# Side-chain replacements in a nanobody against a UPF0033 domain-containing protein

The target is a UPF0033 domain-containing protein, with this sequence: MAEIKFVSGMRADATEDVVFRMCPMHLMRTEDRMKELEKGQILEVITDYEGSLNDIPEWCRKTGNELIGVDDSGEFFKFYIRKTSD

The starting nanobody, numbered sequentially along its chain, was: QVQLQESGGGLVQAGGSLRLSCAASGSISSFDAMGWYRQAPGKQRELVAHSYIGGVTIYADSVKGRFTISRDNAKNTVYLQMNSLKPEDTAVYYCNAQHFLPGGRREQYWGQGTQVTVSS

All structures and binding effects here were computed, and none is an experimental observation.

1. Y52I and I53A altered the binder's CDR2. Tyr52 had rested against the target's Glu50, Leu53 and Phe77 and hydrogen-bonded to Asp72, while Ile53 only grazed Glu50. The pair ranked lower than the starting design and could not be placed reliably. Isoleucine has neither a ring nor a hydrogen-bond donor in its side chain, which may have mattered, though the replacements were not separated.

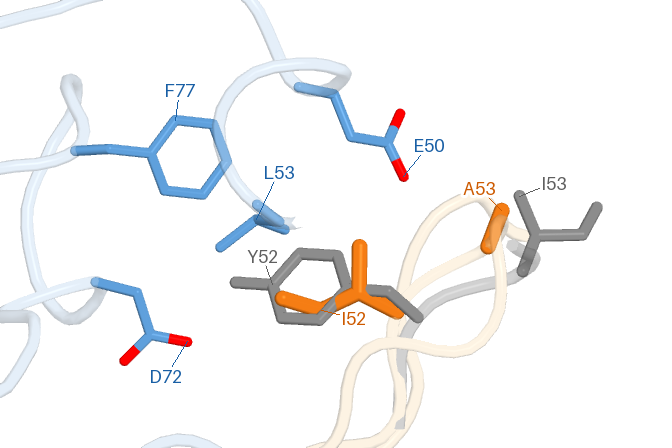
Y52I and I53A overlaid on the earlier pose near Glu50, Leu53, Asp72 and Phe77, with old side chains gray, new ones orange and target residues blue. These views use one predicted model apiece and draw its polar contacts as dashes; the text follows the consensus of the predictions, so the two can differ.

2. V56N replaced a CDR2 valine lying against the target's Ile4 and Leu53, and F100Y a CDR3 phenylalanine beside Glu50. The result was a predicted loss, with no dependable pose. An amide probably suits those aliphatic neighbors poorly, but the added hydroxyl could also have contributed.

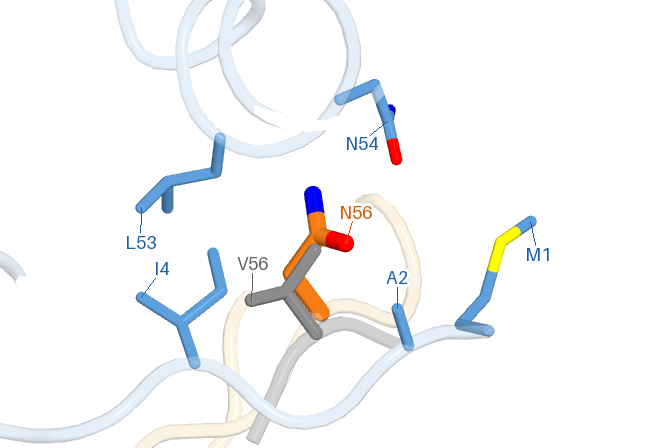
V56N with target Met1, Ala2, Ile4, Leu53 and Asn54.

3. I58W and Y59D fell in a stretch of CDR2 running alongside the target's N-terminal strand. Ile58 had touched the target's Ile4, Phe6, Val70 and Asp72; Tyr59 lay against Glu3 and paired its backbone with Ile4 and Phe6. This variant underperformed in silico, its placement uncertain. Tryptophan may have crowded its site, or aspartate may have been repelled by Glu3.

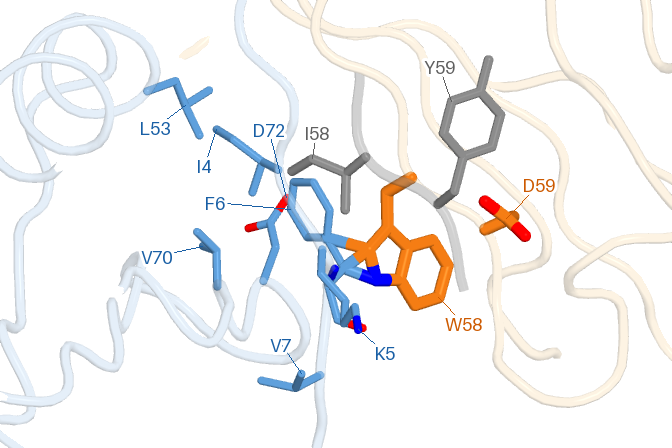
I58W and Y59D with target Ile4, Lys5, Phe6, Val7, Leu53, Val70 and Asp72.

4. Y52N alone exchanged the ring that met the target's Leu53 and Phe77 and bonded to Asp72 for a small amide. It was predicted to bind worse, and no clear pose emerged. Asparagine can donate hydrogen bonds, but presumably lacked the reach and nonpolar surface needed here.

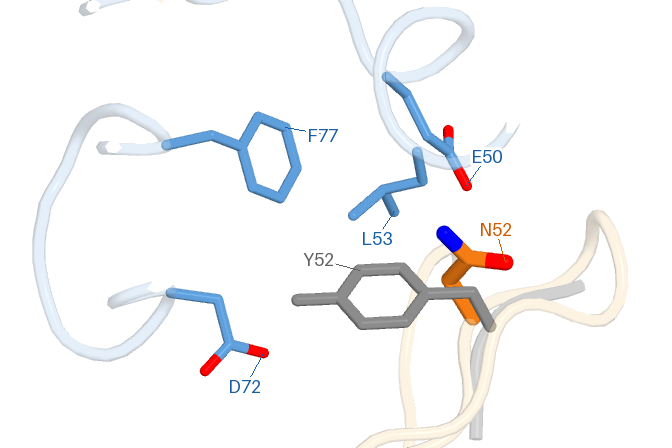
Y52N on the earlier pose, near target Glu50, Leu53, Asp72 and Phe77.

5. Y52T put a short, branched alcohol in place of the same tyrosine, whose hydroxyl could reach the target's Asp72. It ranked lower, without a trustworthy pose. A hydroxyl so near the backbone seemed no substitute for one carried on a ring.

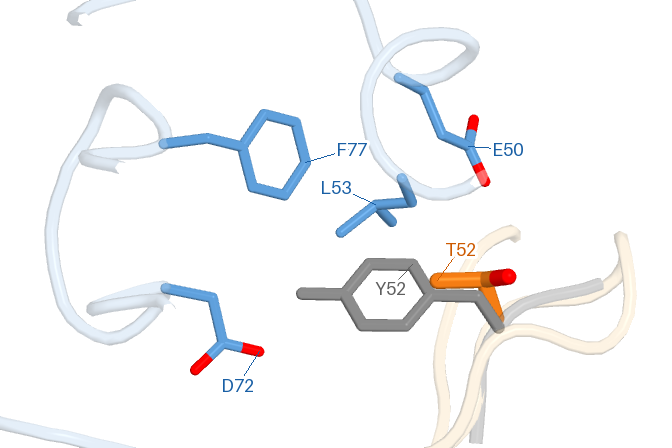
Y52T superposed on the earlier pose, with target Glu50, Leu53, Asp72 and Phe77.

6. Y52G, I53D, F100D and R106L came together. The first three positions had all bordered the target's Glu50, while Arg106 in CDR3 bonded to the backbone of Asp72 and leaned on Phe77. The set was computed to be unfavorable and left the pose unresolved. Lost rings, a lost arginine and new negative charge near Glu50 were all plausible causes.

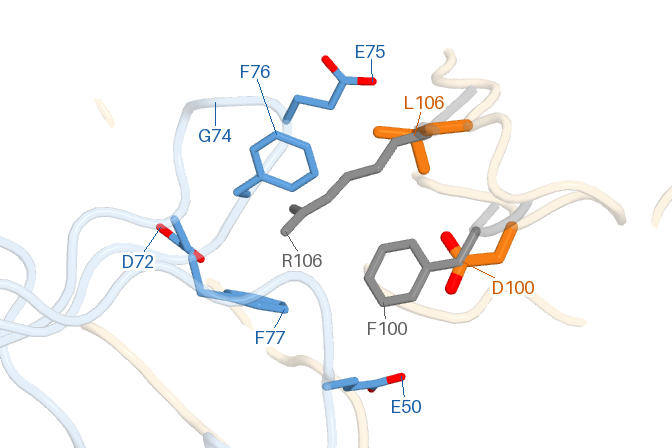
R106L and F100D on the earlier pose, with target Glu50, Asp72, Gly74, Glu75, Phe76 and Phe77.

7. I58V shortened the side chain among the target's Ile4, Phe6, Val70 and Asp72, and Y59F removed the hydroxyl from the ring beside Glu3. The pair gave a predicted gain and became the running best. Val58 kept its neighbors except Ile4, and Phe59 preserved the Glu3 contact and backbone pairing. The contacts did not explain the improvement.

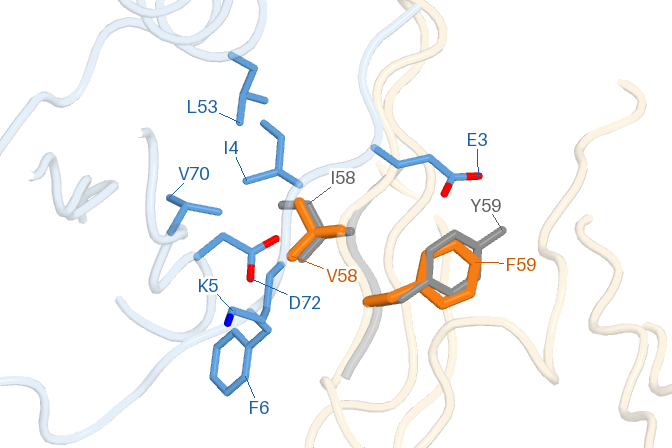
I58V and Y59F with target Glu3, Ile4, Lys5, Phe6, Leu53, Val70 and Asp72.

8. Y52E replaced the tyrosine contacting the target's Leu53, Asp72 and Phe77, and G55P a glycine that brushed Met1 and Ala2. The variant ranked far below the running best and had no reliable placement. Glutamate would bring like charge toward Asp72, and proline might have strained the CDR2 turn.

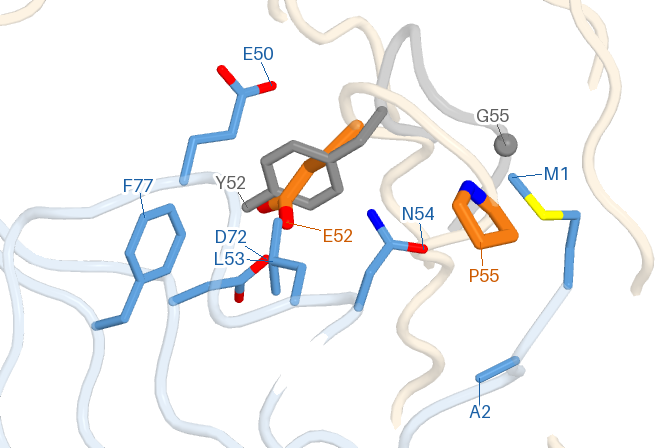
Y52E and G55P on the earlier pose, with target Met1, Ala2, Glu50, Leu53, Asn54, Asp72 and Phe77.

9. T57K changed a residue whose backbone paired with the target's Ala2 and Ile4; R106M changed the arginine at Asp72 and Phe77. A large predicted loss followed, with the pose in doubt. Methionine cannot reproduce arginine's side-chain hydrogen bonding, and lysine may favor the paired strand less than threonine does.

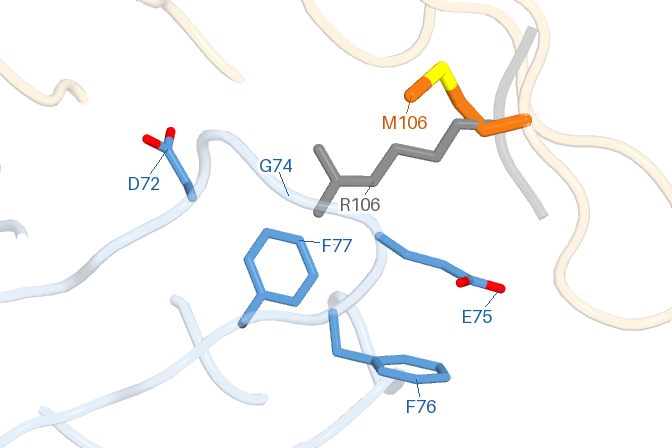
R106M overlaid on the earlier pose, beside target Asp72, Gly74, Glu75, Phe76 and Phe77.

10. I53R and G54Y enlarged CDR2 residues that had only skimmed the target's Glu50 and Met1, respectively. The design was predicted to bind much worse and found no convincing pose. Such faint original contacts explained little; the turn may have lacked room for this much bulk.

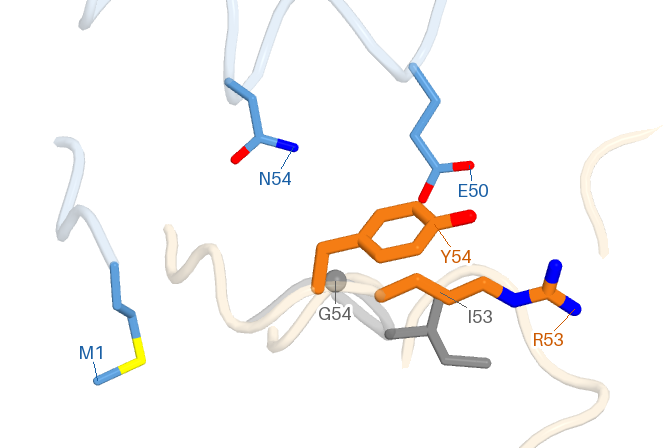
G54Y and I53R with target Met1, Glu50 and Asn54.

11. H50R, Y52W, G54R and G104S were combined. The binder's His50 and Tyr52 had both hydrogen-bonded to the target's Asp72, Gly54 grazed Met1, and Gly104 grazed Asp48 and Glu75. The combination underperformed badly in silico, giving no dependable pose. Arginine may have been too long for the histidine's place, but no replacement could be singled out.

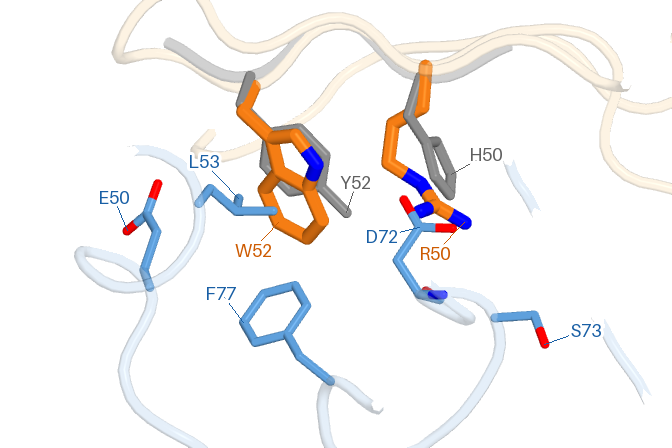
Y52W and H50R on the earlier pose, with target Glu50, Leu53, Asp72, Ser73 and Phe77.

12. D32N neutralized a CDR1 aspartate close to the target's Glu50. It outperformed the running best in silico and was carried forward. Asn32 hydrogen-bonded to Glu50, and the binder's Arg106 picked up contact with Glu75, including a bond to its backbone. The likely reason was that a repulsive carboxylate had become a donor of nearly the same shape.

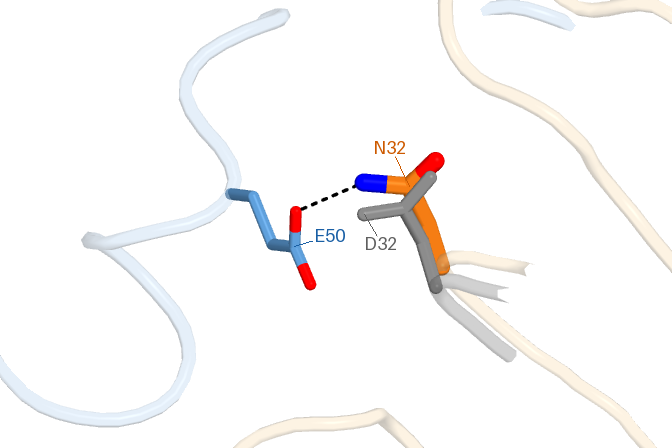
D32N beside target Glu50.

13. Y52W, G54N, F59W and G103R were made together. Tyr52 had engaged the target's Leu53, Asp72 and Phe77, Gly54 had no lasting partner, Phe59 lay against Glu3, and Gly103 brushed Phe20. The set ranked higher and became the running best. Trp52 kept the tyrosine's partners and Asp72 bond and also reached Glu50, while Trp59 maintained the strand pairing. The binder's Asn54 lightly met the target's Glu50, Leu53 and Asn54, and Arg103 grazed Phe20 and Asp48. Elsewhere, binder Tyr37 met Ser73, Lys64 formed a salt bridge with Glu3, and Gln98 bonded to the Asp72 backbone. Credit could not be divided, but tryptophan was evidently acceptable at 52, suggesting that trial 11 had suffered from its other replacements.

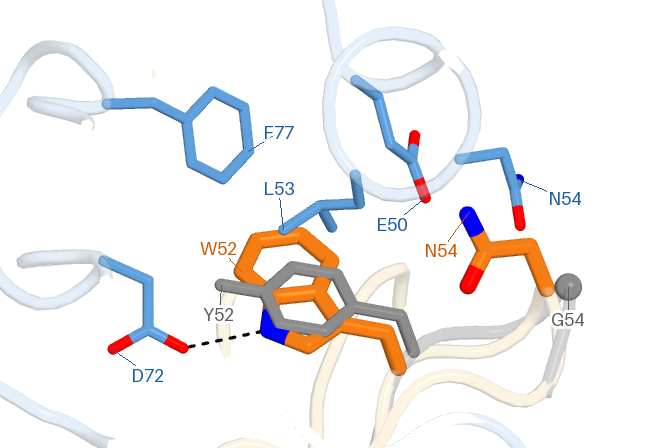
Y52W and G54N with target Glu50, Leu53, Asn54, Asp72 and Phe77.

14. N32S shortened the donor to the target's Glu50, and W59Y restored the original ring beside Glu3. This was computed to be strongly unfavorable, and the pose became uncertain. Tyrosine had been compatible with the starting interface, so serine's shorter reach was a reasonable suspect, although the smaller ring may also have cost something.

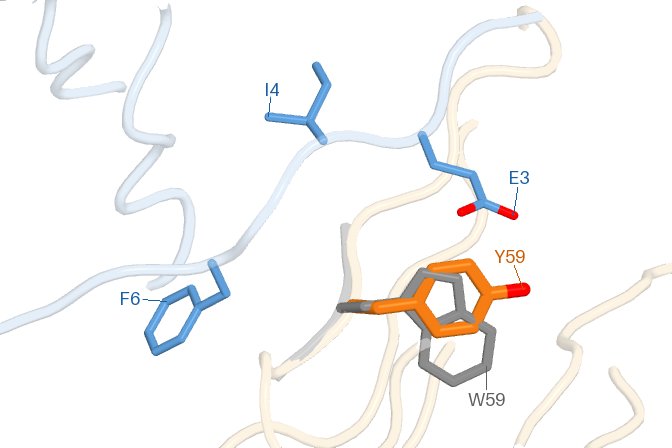
W59Y with target Glu3, Ile4 and Phe6.

15. Q98M and P102A altered CDR3, where Gln98 had bonded to the backbone of the target's Asp72 and Pro102 made no regular contact. The design was predicted to bind better and took over as the running best. Met98 merely brushed Asp72 and Ala102 stayed clear of the target, but the binder's Arg103 now lay against Phe20 and formed a salt bridge with Asp48. The loop may have shifted, gaining more than the lost hydrogen bond was worth.

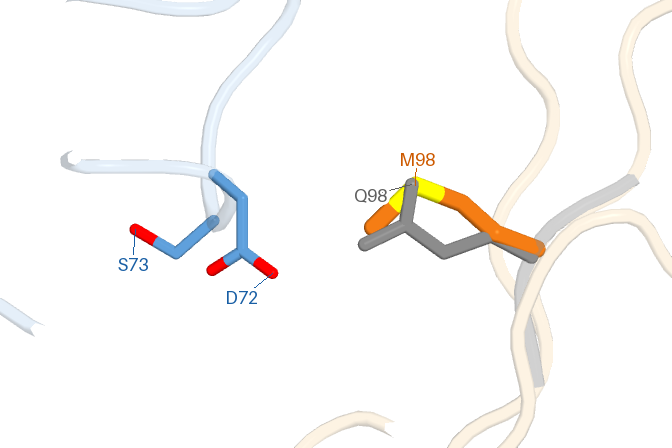
Q98M with target Asp72 and Ser73.

16. W52F, N54S, F100Y and Q108E came as a group. Trp52 had bonded to the target's Asp72, the binder's Asn54 made only glancing contacts, Phe100 touched Phe77, and Gln108 bonded to the Ser73 backbone. The variant ranked much lower. Phe52 kept the tryptophan's neighbors but not its hydrogen bond, Ser54 stayed peripheral, Tyr100 added contact with Glu50, and Glu108 disengaged. The Arg103 salt bridge to Asp48 disappeared, as did the contacts of Tyr37 with Ser73 and Arg106 with Phe76. Losing donors against an acidic surface was a likely contributor.

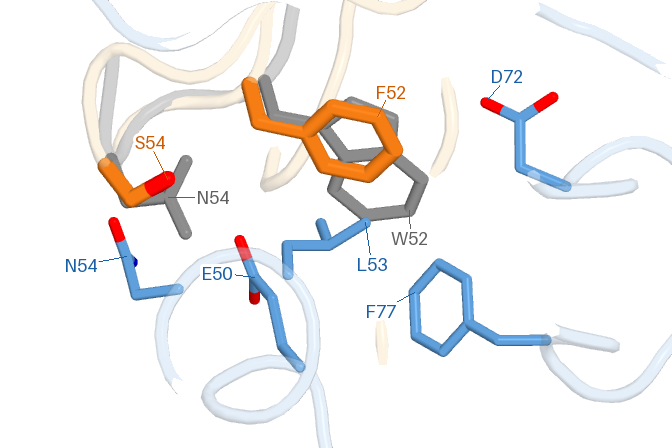
W52F and N54S with target Glu50, Leu53, Asn54, Asp72 and Phe77.

17. R106Y replaced an arginine that now bonded to the backbone of the target's Gly74 and Glu75 and stretched along Glu75, Phe76 and Phe77. The predicted loss was large, with no reliable pose. Like leucine and methionine earlier, tyrosine lacks the charged, flexible set of donors that this loop seemed to need.

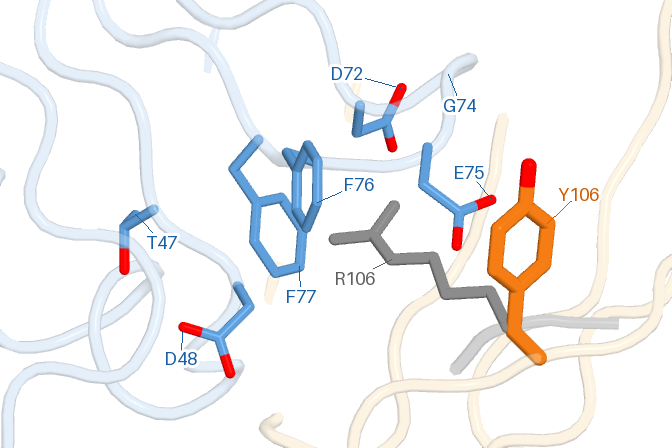
R106Y on the earlier pose, with target Thr47, Asp48, Asp72, Gly74, Glu75, Phe76 and Phe77.

The best design overall came from trial 15 and carried D32N, Y52W, G54N, I58V, Y59W, Q98M, P102A and G103R. It ranked far above the start, with a confidently modelled interface: QVQLQESGGGLVQAGGSLRLSCAASGSISSFNAMGWYRQAPGKQRELVAHSWINGVTVWADSVKGRFTISRDNAKNTVYLQMNSLKPEDTAVYYCNAMHFLARGRREQYWGQGTQVTVSS

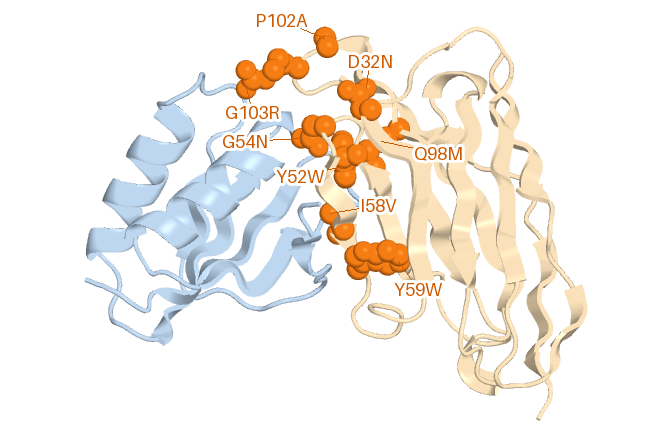
The final complex, target pale blue and binder pale orange, with side chains that differ from the start as orange spheres.

Against this target, the predictions favored a large aromatic donor, tyrosine or tryptophan, at binder position 52, covering the target's Leu53 and Phe77 and sharing Asp72 with His50. They favored keeping the backbone pairing of binder residues 57 and 59 with the target's N-terminal segment, with compact nonpolar side chains at 56 and 58 and a ring at 59 beside Glu3.

The target's acidic surroundings were best met by donors and positive charge in specific places: Asn32 at Glu50, Lys64 at Glu3, Arg103 at Asp48, Gln108 at the Ser73 backbone, and Arg106 along the loop from Gly74 to Phe76. The clearest things to avoid were a carboxylate at 32, small side chains at 52 and replacing Arg106. New acidic residues, and bulky ones at 53 and 54, also appeared only in lower-ranked designs, though always alongside other replacements.